The binder covers a largely helical patch on a cyclic nucleotide-binding domain-containing protein from Myxococcota. Nonpolar side chains from a helix near the target's N-terminus and a neighboring strand form the middle of the patch, with charged and polar residues around the rim.

Target sequence: MISTVERVLFLKGVDFFTEIPSELLVSVARLAVEERFDTGAVVLREGDEGDCLYLVVEGRVAVVFEGREVAHLGPKECIGEMSLLDAEPRSATVVASDPTLCLRVDREPFHDLLAEHPELARGLISVLSRRLRTMLRDQRQTLV

The starting design is a 79-residue minibinder that meets this surface with its first two helices: DEALEVLEALFEFDEVMDSDESEEAKREVKEELDELVRAMLARRRARGSDEAEEAERRFREALRRLRDRLREQLERLRQ

Modelled complex:
């Protein structure tokens, strides 16, 4: 079992949470739930409601789109993090390719934290803004 | 508790870094944090009592290294 302190240390190393103050990560760590997936288990199904994200602690998952594996994710990587923000249906299916341990963060408790701590929202906006700039830079490089 | 001490030192480090940026200090702390996370995950993989004892020892050493790095950086920035 992963202690709250160990969860915070782990979260500090995850890109999605890089702009979040460490004391607020304690709150995120407390609301997280450990979830285990056997090899072959479906973590997310395309078309389902986006009501949580998963952080891979151990193991590996495959992202499947239109019957093909399009990506593999391992420790410190997020699955479905946009669901914390917009609740869009899952855009792809994710399957455990190894025995996998995740931390699940549910959307509704996370939104309660956002309501109490506006600085958490500012941190997330900063991360998303950086991701958008990186995407736009890559597109310009491709066009040039 | 050593893990709690490290977490408290990280809180203090974050406050200082937010007011005065030092990219080198942030990079050095991140390197030690990444090592600590690896040791933490290795502890979970350990099989058998001997392997678990060695993994616990290595995890505790990684905790101490990060603690010492944080203290070093905080002292440098206060000068």
């Amino acid at each position: 079992m992963i202690s709250t302190v160990e969860r915070v240390l782990f979260l500090k190393g995850v890109d999605f949470f890089t702009e979040i103050p460490s004391e607020l990560l304690v709150s995120v760590a407390r609301l997280a739930v450990e979830e285990r997936f056997d090899t072959g288990a479906v973590v997310l199904r395309e078309g389902d409601e986006g009501d949580c994200l998963y952080l891979v602690v151990e193991g590996r998952v495959a992202v499947v789109f239109e019957g093909r594996e399009v990506a593999h994710l391992g420790p410190k990587e997020c699955i479905g993090e946009m669901s914390l923000l917009d609740a869009e249906p899952r855009s792809a299916t994710v399957v455990a390719s190894d025995p996998t341990l995740c931390l699940r963060v549910d959307r509704e408790p996370f939104h309660d934290l956002l309501a109490e701590h506006p600085e958490l929202a500012r941190g997330l906006i900063s991360v998303l803004s950086r991701r958008l700039r990186t995407m736009l830079r890559d597109q310009r490089q491709t066009l040039v | 508790d050593e893990a709690l001490e490290v977490l408290e030192a990280l809180f203090e480090f974050d406050e200082v870094m937010d007011s005065d940026e030092s990219e080198e200090a942030k990079r050095e702390v991140k390197e030690e944090l990444d090592e600590l996370v690896r040791a933490m995950l290795a502890r979970r993989r350990a099989r058998g009592s001997d392997e678990a004892e060695e993994a616990e020892r290595r995890f505790r050493e990684a905790l101490r290294r990060l603690r010492d790095r944080l203290r070093e950086q905080l002292e440098r920035l206060r000068q």

None of these binders has been made or tested, so all structures and binding effects are computed predictions. Each candidate makes one substitution in the current lead, which at first is the starting design.

## Candidate 1: D34E

Does D34E bring about stronger binding than the current lead's? No, predicted binding weakens.

Asp34, on the binder's second helix, forms a salt bridge with the target's Lys76. Glutamate keeps the charge and adds a methylene group, yet the variant has no reliable placement on the target. Reach may matter here as well as charge. Asp34 stays.

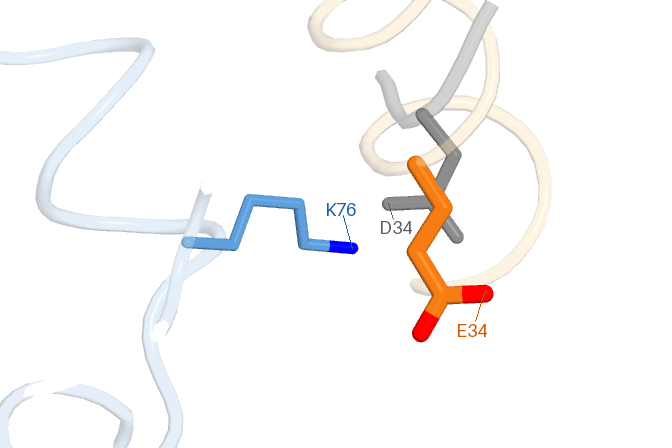
D34E beside the target's Lys76, with the old side chain in gray, the new one in orange and the target residue in blue. Throughout, dashed lines are the polar contacts of just the one model drawn; the text follows the consensus of the predictions, so the two can differ.

## Candidate 2: R44E

Suppose you are deciding whether to order R44E. Does it bind better or worse than the current lead? Worse; predicted binding drops.

Arg44, on the binder's second helix, rests against the target's Ile2 and pairs with its Glu58, but also lies near its like-charged Arg36. Glutamate might seem to relieve that repulsion, but no convincing complex emerges. It probably trades a salt bridge for repulsion from Glu58, and the lead keeps its arginine.

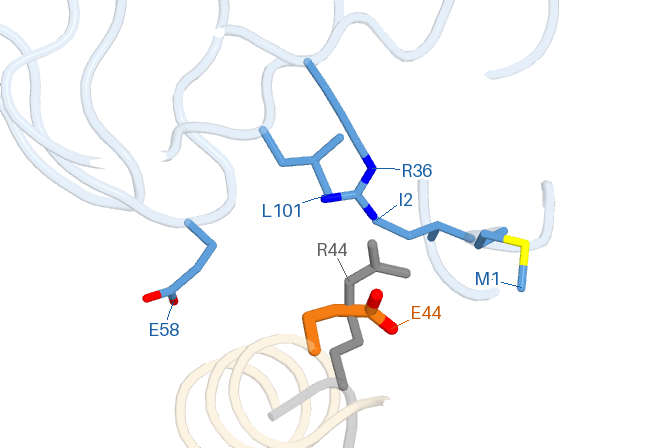
R44E with the target's Ile2, Arg36, Glu58 and Leu101.

## Candidate 3: F11Y

Is F11Y worth pursuing? Not for binding, which is predicted to be about the same.

Phe11, on the binder's first helix, lies against the target's Ser22 and Glu23. Tyrosine does likewise, and its hydroxyl finds no steady polar partner. Elsewhere the binder's Met40 picks up contact with the target's Phe10, to no evident benefit. The lead is unchanged.

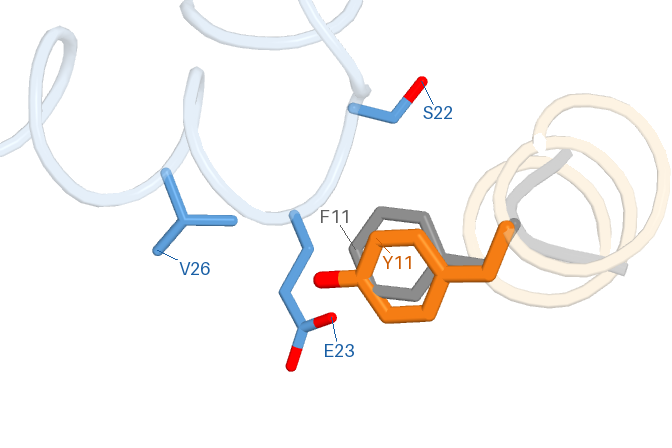
F11Y with the target's Ser22, Glu23 and Val26.

## Candidate 4: D14A

Does D14A leave binding intact? No, it is predicted to impair binding.

Asp14, on the binder's first helix, forms a salt bridge with the target's Lys12 and a hydrogen bond to its Ser22. Alanine's methyl group can supply neither, which plausibly explains why the binder's position becomes uncertain. Asp14 is retained.

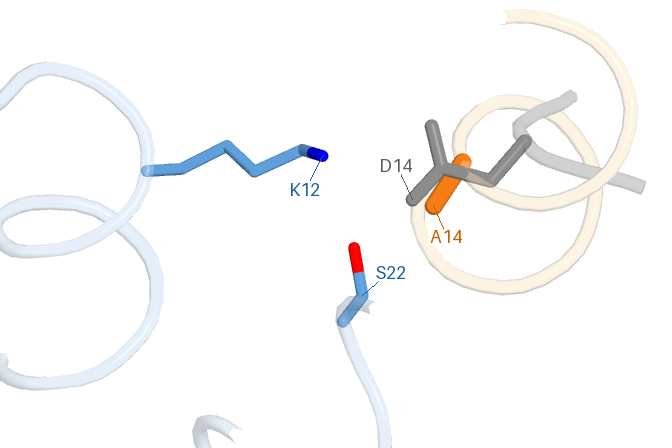
D14A, overlaid on the earlier design's pose, with the target's Lys12 and Ser22.

## Candidate 5: R43I

Which direction does affinity move with R43I? Steeply downward, according to the prediction.

Arg43, on the binder's second helix, makes a salt bridge with the target's Glu6. Isoleucine is shorter, branched and uncharged, and the variant finds no dependable binding arrangement. Leaving Glu6 without its partner is a likely cause. The substitution is dropped.

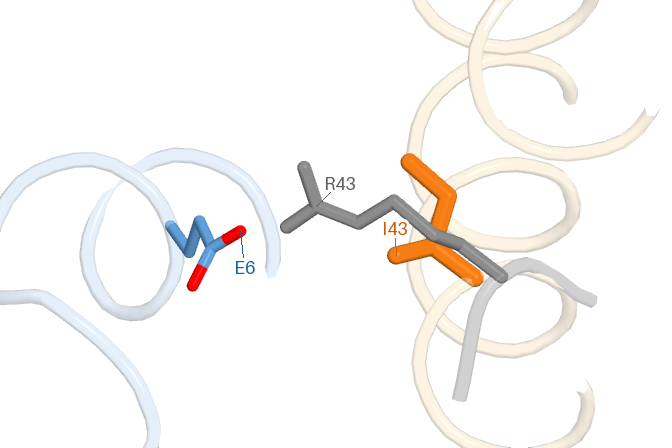
R43I with the target's Glu6.

## Candidate 6: F11K

Up, down or flat: binding after F11K? Predicted binding goes up.

The binder's Phe11 offers only packing to the target's Ser22 and Glu23. Lysine still lies against Glu23 and adds a salt bridge to it, which appears to suit this acidic edge better than a ring does. The binder's Met40 also gains contact with the target's Phe10, but F11Y does that too without improving, so the salt bridge is the likelier explanation. This candidate becomes the current lead.

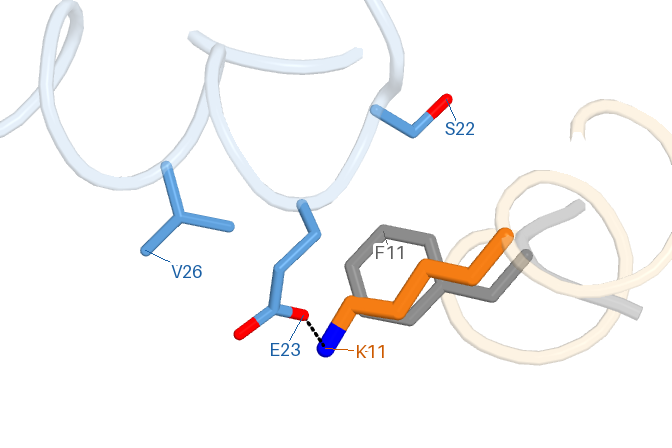
F11K with the target's Ser22, Glu23 and Val26.

## Candidate 7: K11S

Does K11S give stronger binding than the current lead? No, modelled binding weakens.

Short, neutral serine only grazes the target's Ser22 and Glu23, and the salt bridge is gone. The binder's Glu15 now sits near the like-charged Glu23, and its Arg44 loses contact with the target's Ile2. Polarity alone seems a poor replacement for lysine's reach and charge, so Lys11 stays.

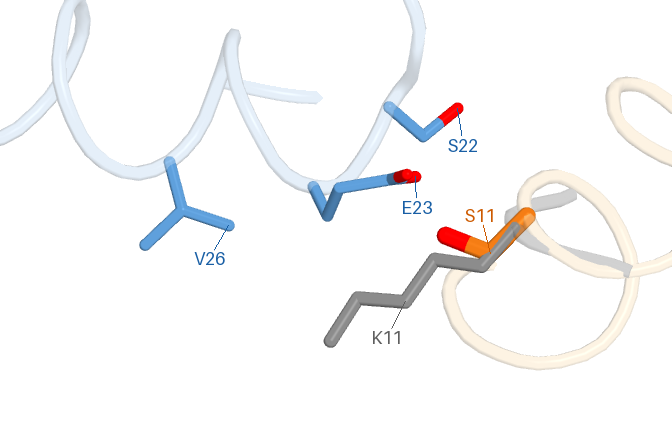
K11S with the target's Ser22, Glu23 and Val26.

## Candidate 8: V37M

If you were to order V37M, should you expect better or worse binding? Much worse; computed binding drops sharply.

Val37, on the binder's second helix, nestles against the target's Phe10 and Lys76. With methionine, the complex is no longer well defined. Both side chains are nonpolar, so shape is the probable issue: the longer one may not fit where the compact one does. The lead keeps valine.

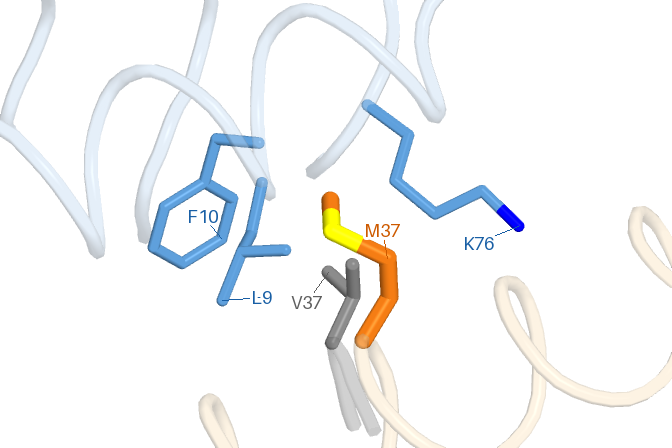
V37M with the target's Leu9, Phe10 and Lys76.

## Candidate 9: R38D

Is R38D worth pursuing for binding? Yes, it is predicted to bind better.

Arg38, on the binder's second helix, has no lasting contact with the target. Aspartate there forms a salt bridge with the target's Lys76, which also gains packing from the binder's Leu41. Meanwhile the binder's Asp34 gives up its own bridge to that lysine. Position 38 may simply be the better place from which to meet Lys76, and removing a positive charge nearby may also help. R38D joins F11K in the current lead.

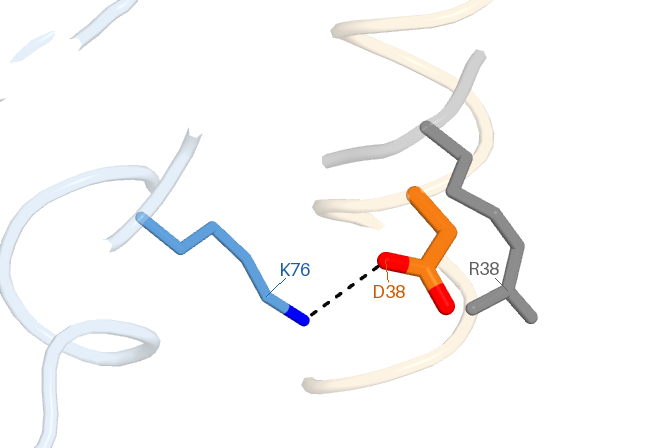
R38D with the target's Lys76.

## Candidate 10: D14F

Does binding survive D14F intact? No, the predicted impairment is severe.

In the current lead, Asp14 pairs with the target's Lys12, touches its Pro21, and hydrogen-bonds to both the backbone and side chain of its Ser22. Phenylalanine cannot make those polar interactions, and the variant has no trustworthy position on the target. Crowding by the ring may add to the cost. Asp14 remains.

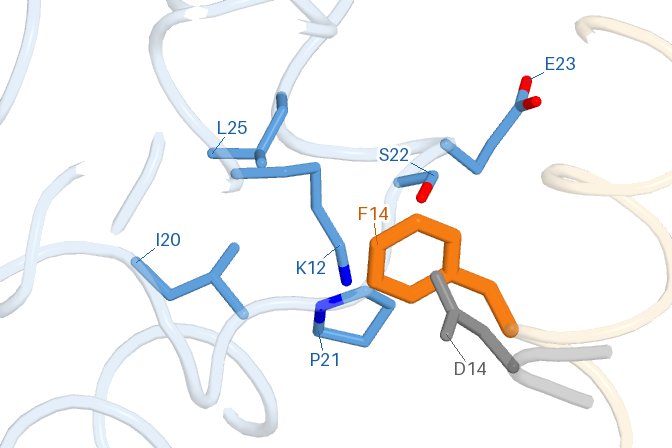
D14F, overlaid on the earlier design's pose, with target residues including Lys12, Pro21 and Ser22.

## Candidate 11: M40W

Which way does affinity move with M40W? Upward, and the predicted gain is large.

Met40, on the binder's second helix, touches the target's Glu6 and Phe10. Tryptophan keeps those contacts, extends to the target's Ile2, Leu9 and Val57, and forms a hydrogen bond to Glu6. Its broad indole seems well matched to a nonpolar patch with an acceptor at the edge.

The first helix's contacts shift as well. The binder's Ala3 and Val6 meet the target's Val5, and Val6 also reaches the target's Leu9. The binder's Leu7 loses the target's Val8, and Lys11 no longer presses against the target's Ser22 and Glu23. The current lead now carries F11K, R38D and M40W.

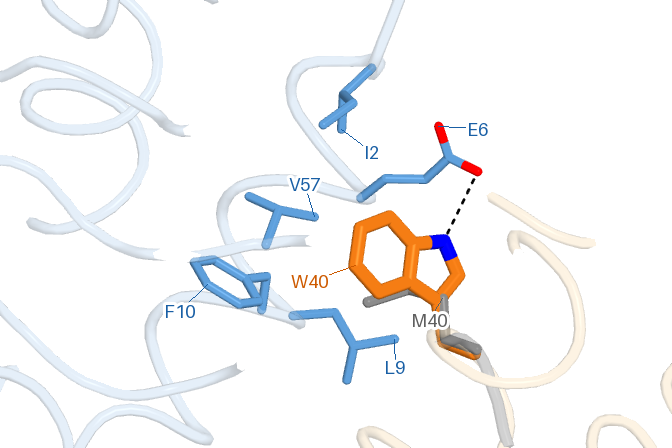
M40W with the target's Ile2, Glu6, Leu9, Phe10 and Val57.

## Candidate 12: D34Q

Is binding up, down or flat after D34Q? Essentially flat, as modelled.

By now the binder's Asp34 only brushes the target's Gly13 and Lys76. Glutamine settles against Gly13 and hydrogen-bonds to its backbone and to Lys76, while the binder's Lys30 gains a salt bridge with the target's Glu19. These additions bring no clear benefit, perhaps because exposed polar groups give up similar interactions with water. D34Q is not carried forward.

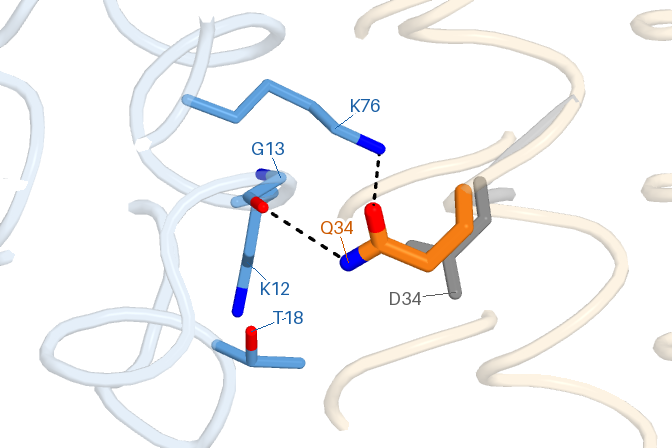
D34Q with the target's Lys12, Gly13, Thr18 and Lys76.

## Candidate 13: V6L

Does V6L bring about stronger binding? No; predicted binding roughly matches the current lead's.

Val6, on the binder's first helix, touches the target's Val5 and Leu9, whereas leucine keeps only Val5. The binder's Ala3 also loses Val5. The target's Glu6 gains a salt bridge from the binder's Arg43 but acquires a like-charged neighbor in the binder's Glu2. The gains and losses may cancel, and Val6 stays.

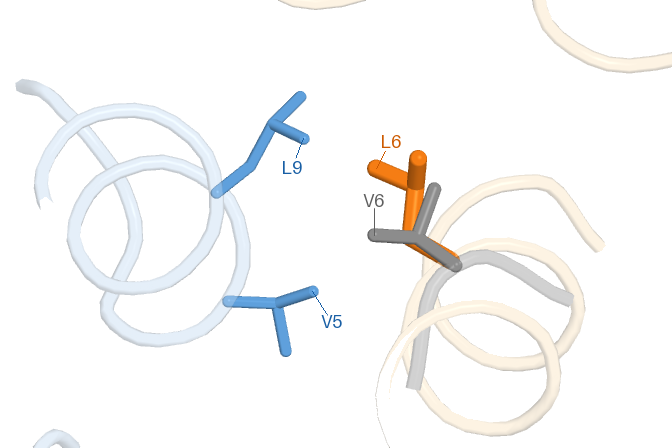
V6L with the target's Val5 and Leu9.

## Candidate 14: E5L

Say you are considering an order for E5L. Does it bind better or worse than the current lead? Neither; it is expected to bind about the same.

Position 5 of the binder's first helix makes no consistent contact with the target as either glutamate or leucine, which fits the neutral result. A contact appears between the binder's Phe59 and the target's Leu9, without apparent effect. The lead keeps Glu5.

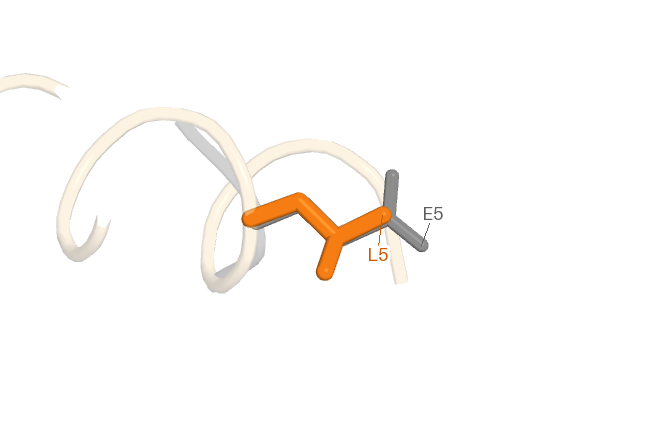
E5L, with no target residue close enough to be drawn.

## Candidate 15: R44H

Is R44H worth following up? Not for binding, which is computed to be largely unchanged.

Histidine gives up Arg44's packing on the target's Ile2 and Glu58 and its salt bridge to Glu58, and merely skims those residues and the target's Val57 and Leu101. However, the repulsion from the target's Arg36 goes too, the binder's Arg47 takes over the bridge to Glu58, and its Phe59 meets the target's Leu9. Such compensation may explain why a mostly neutral histidine is tolerated when glutamate, in an earlier lead, is not. Arg44 stays.

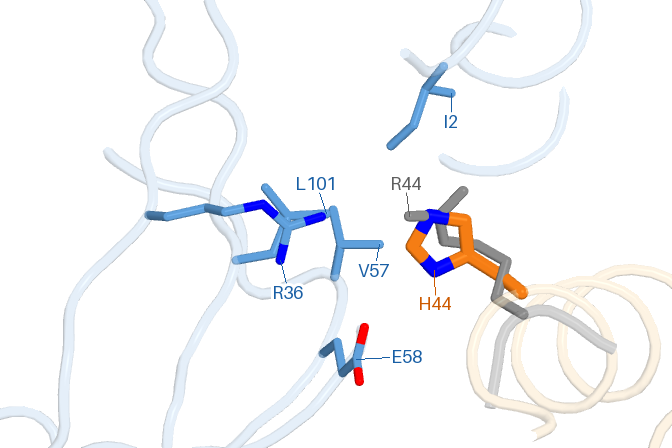
R44H with the target's Ile2, Arg36, Val57, Glu58 and Leu101.

## Candidate 16: D14H

Does D14H leave binding intact? No, predicted binding suffers.

Histidine keeps contact with the target's Pro21 but loses Asp14's salt bridge to the target's Lys12, along with the packing and hydrogen bonds at Ser22. Taken with alanine and phenylalanine, this suggests that the site calls for a small, negatively charged hydrogen-bond acceptor. Asp14 is kept.

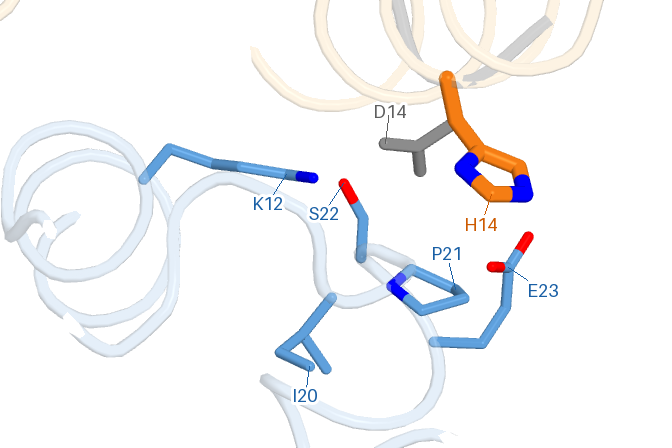
D14H with the target's Lys12, Ile20, Pro21, Ser22 and Glu23.

## What this target wants

The best design overall carries F11K, R38D and M40W, and is predicted to bind far better than the starting design, with a confidently modelled interface.

Final sequence: DEALEVLEALKEFDEVMDSDESEEAKREVKEELDELVDAWLARRRARGSDEAEEAERRFREALRRLRDRLREQLERLRQ

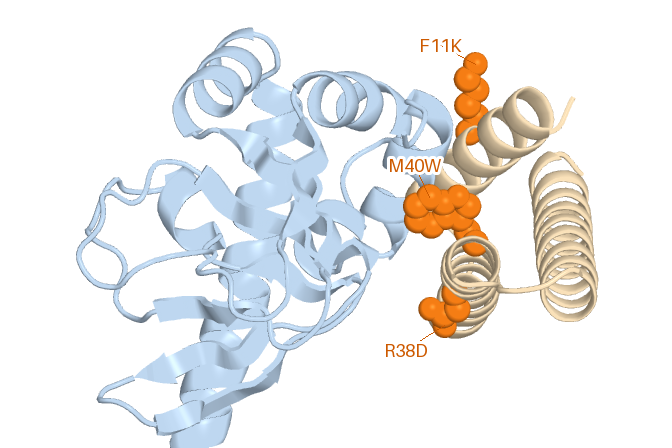
The whole final complex, with the target in pale blue, the binder in pale orange and the side chains that differ from the start as orange spheres.

The predictions favor a closely fitted nonpolar center. On the binder's second helix, that means a broad tryptophan at position 40, a compact valine at 37, and Leu36 and Leu41 alongside, together covering the target's Ile2, Leu9, Phe10 and Val57. On the first helix, Ala3, Val6, Leu7 and Leu10 cover the target's Val5, Val8 and Leu9.

At the rim, the predictions favor well-placed complementary charges: aspartate at binder position 14 for the target's Lys12 and Ser22, and aspartate at 38 for its Lys76. Lysine is the best residue tried at binder position 11, near the target's Glu23, and arginine does far better than isoleucine at 43, near the target's Glu6, although neither is a steady contact in the final complex. The target's Glu58 appears to accept a partner from either Arg44 or Arg47 of the binder.

The predictions argue against replacing the binder's Asp14 and, in the leads where they are tried, against methionine at 37, isoleucine at 43, serine at 11 and glutamate at 34 or 44. Extra contacts alone, as with glutamine at 34, do not guarantee stronger predicted binding.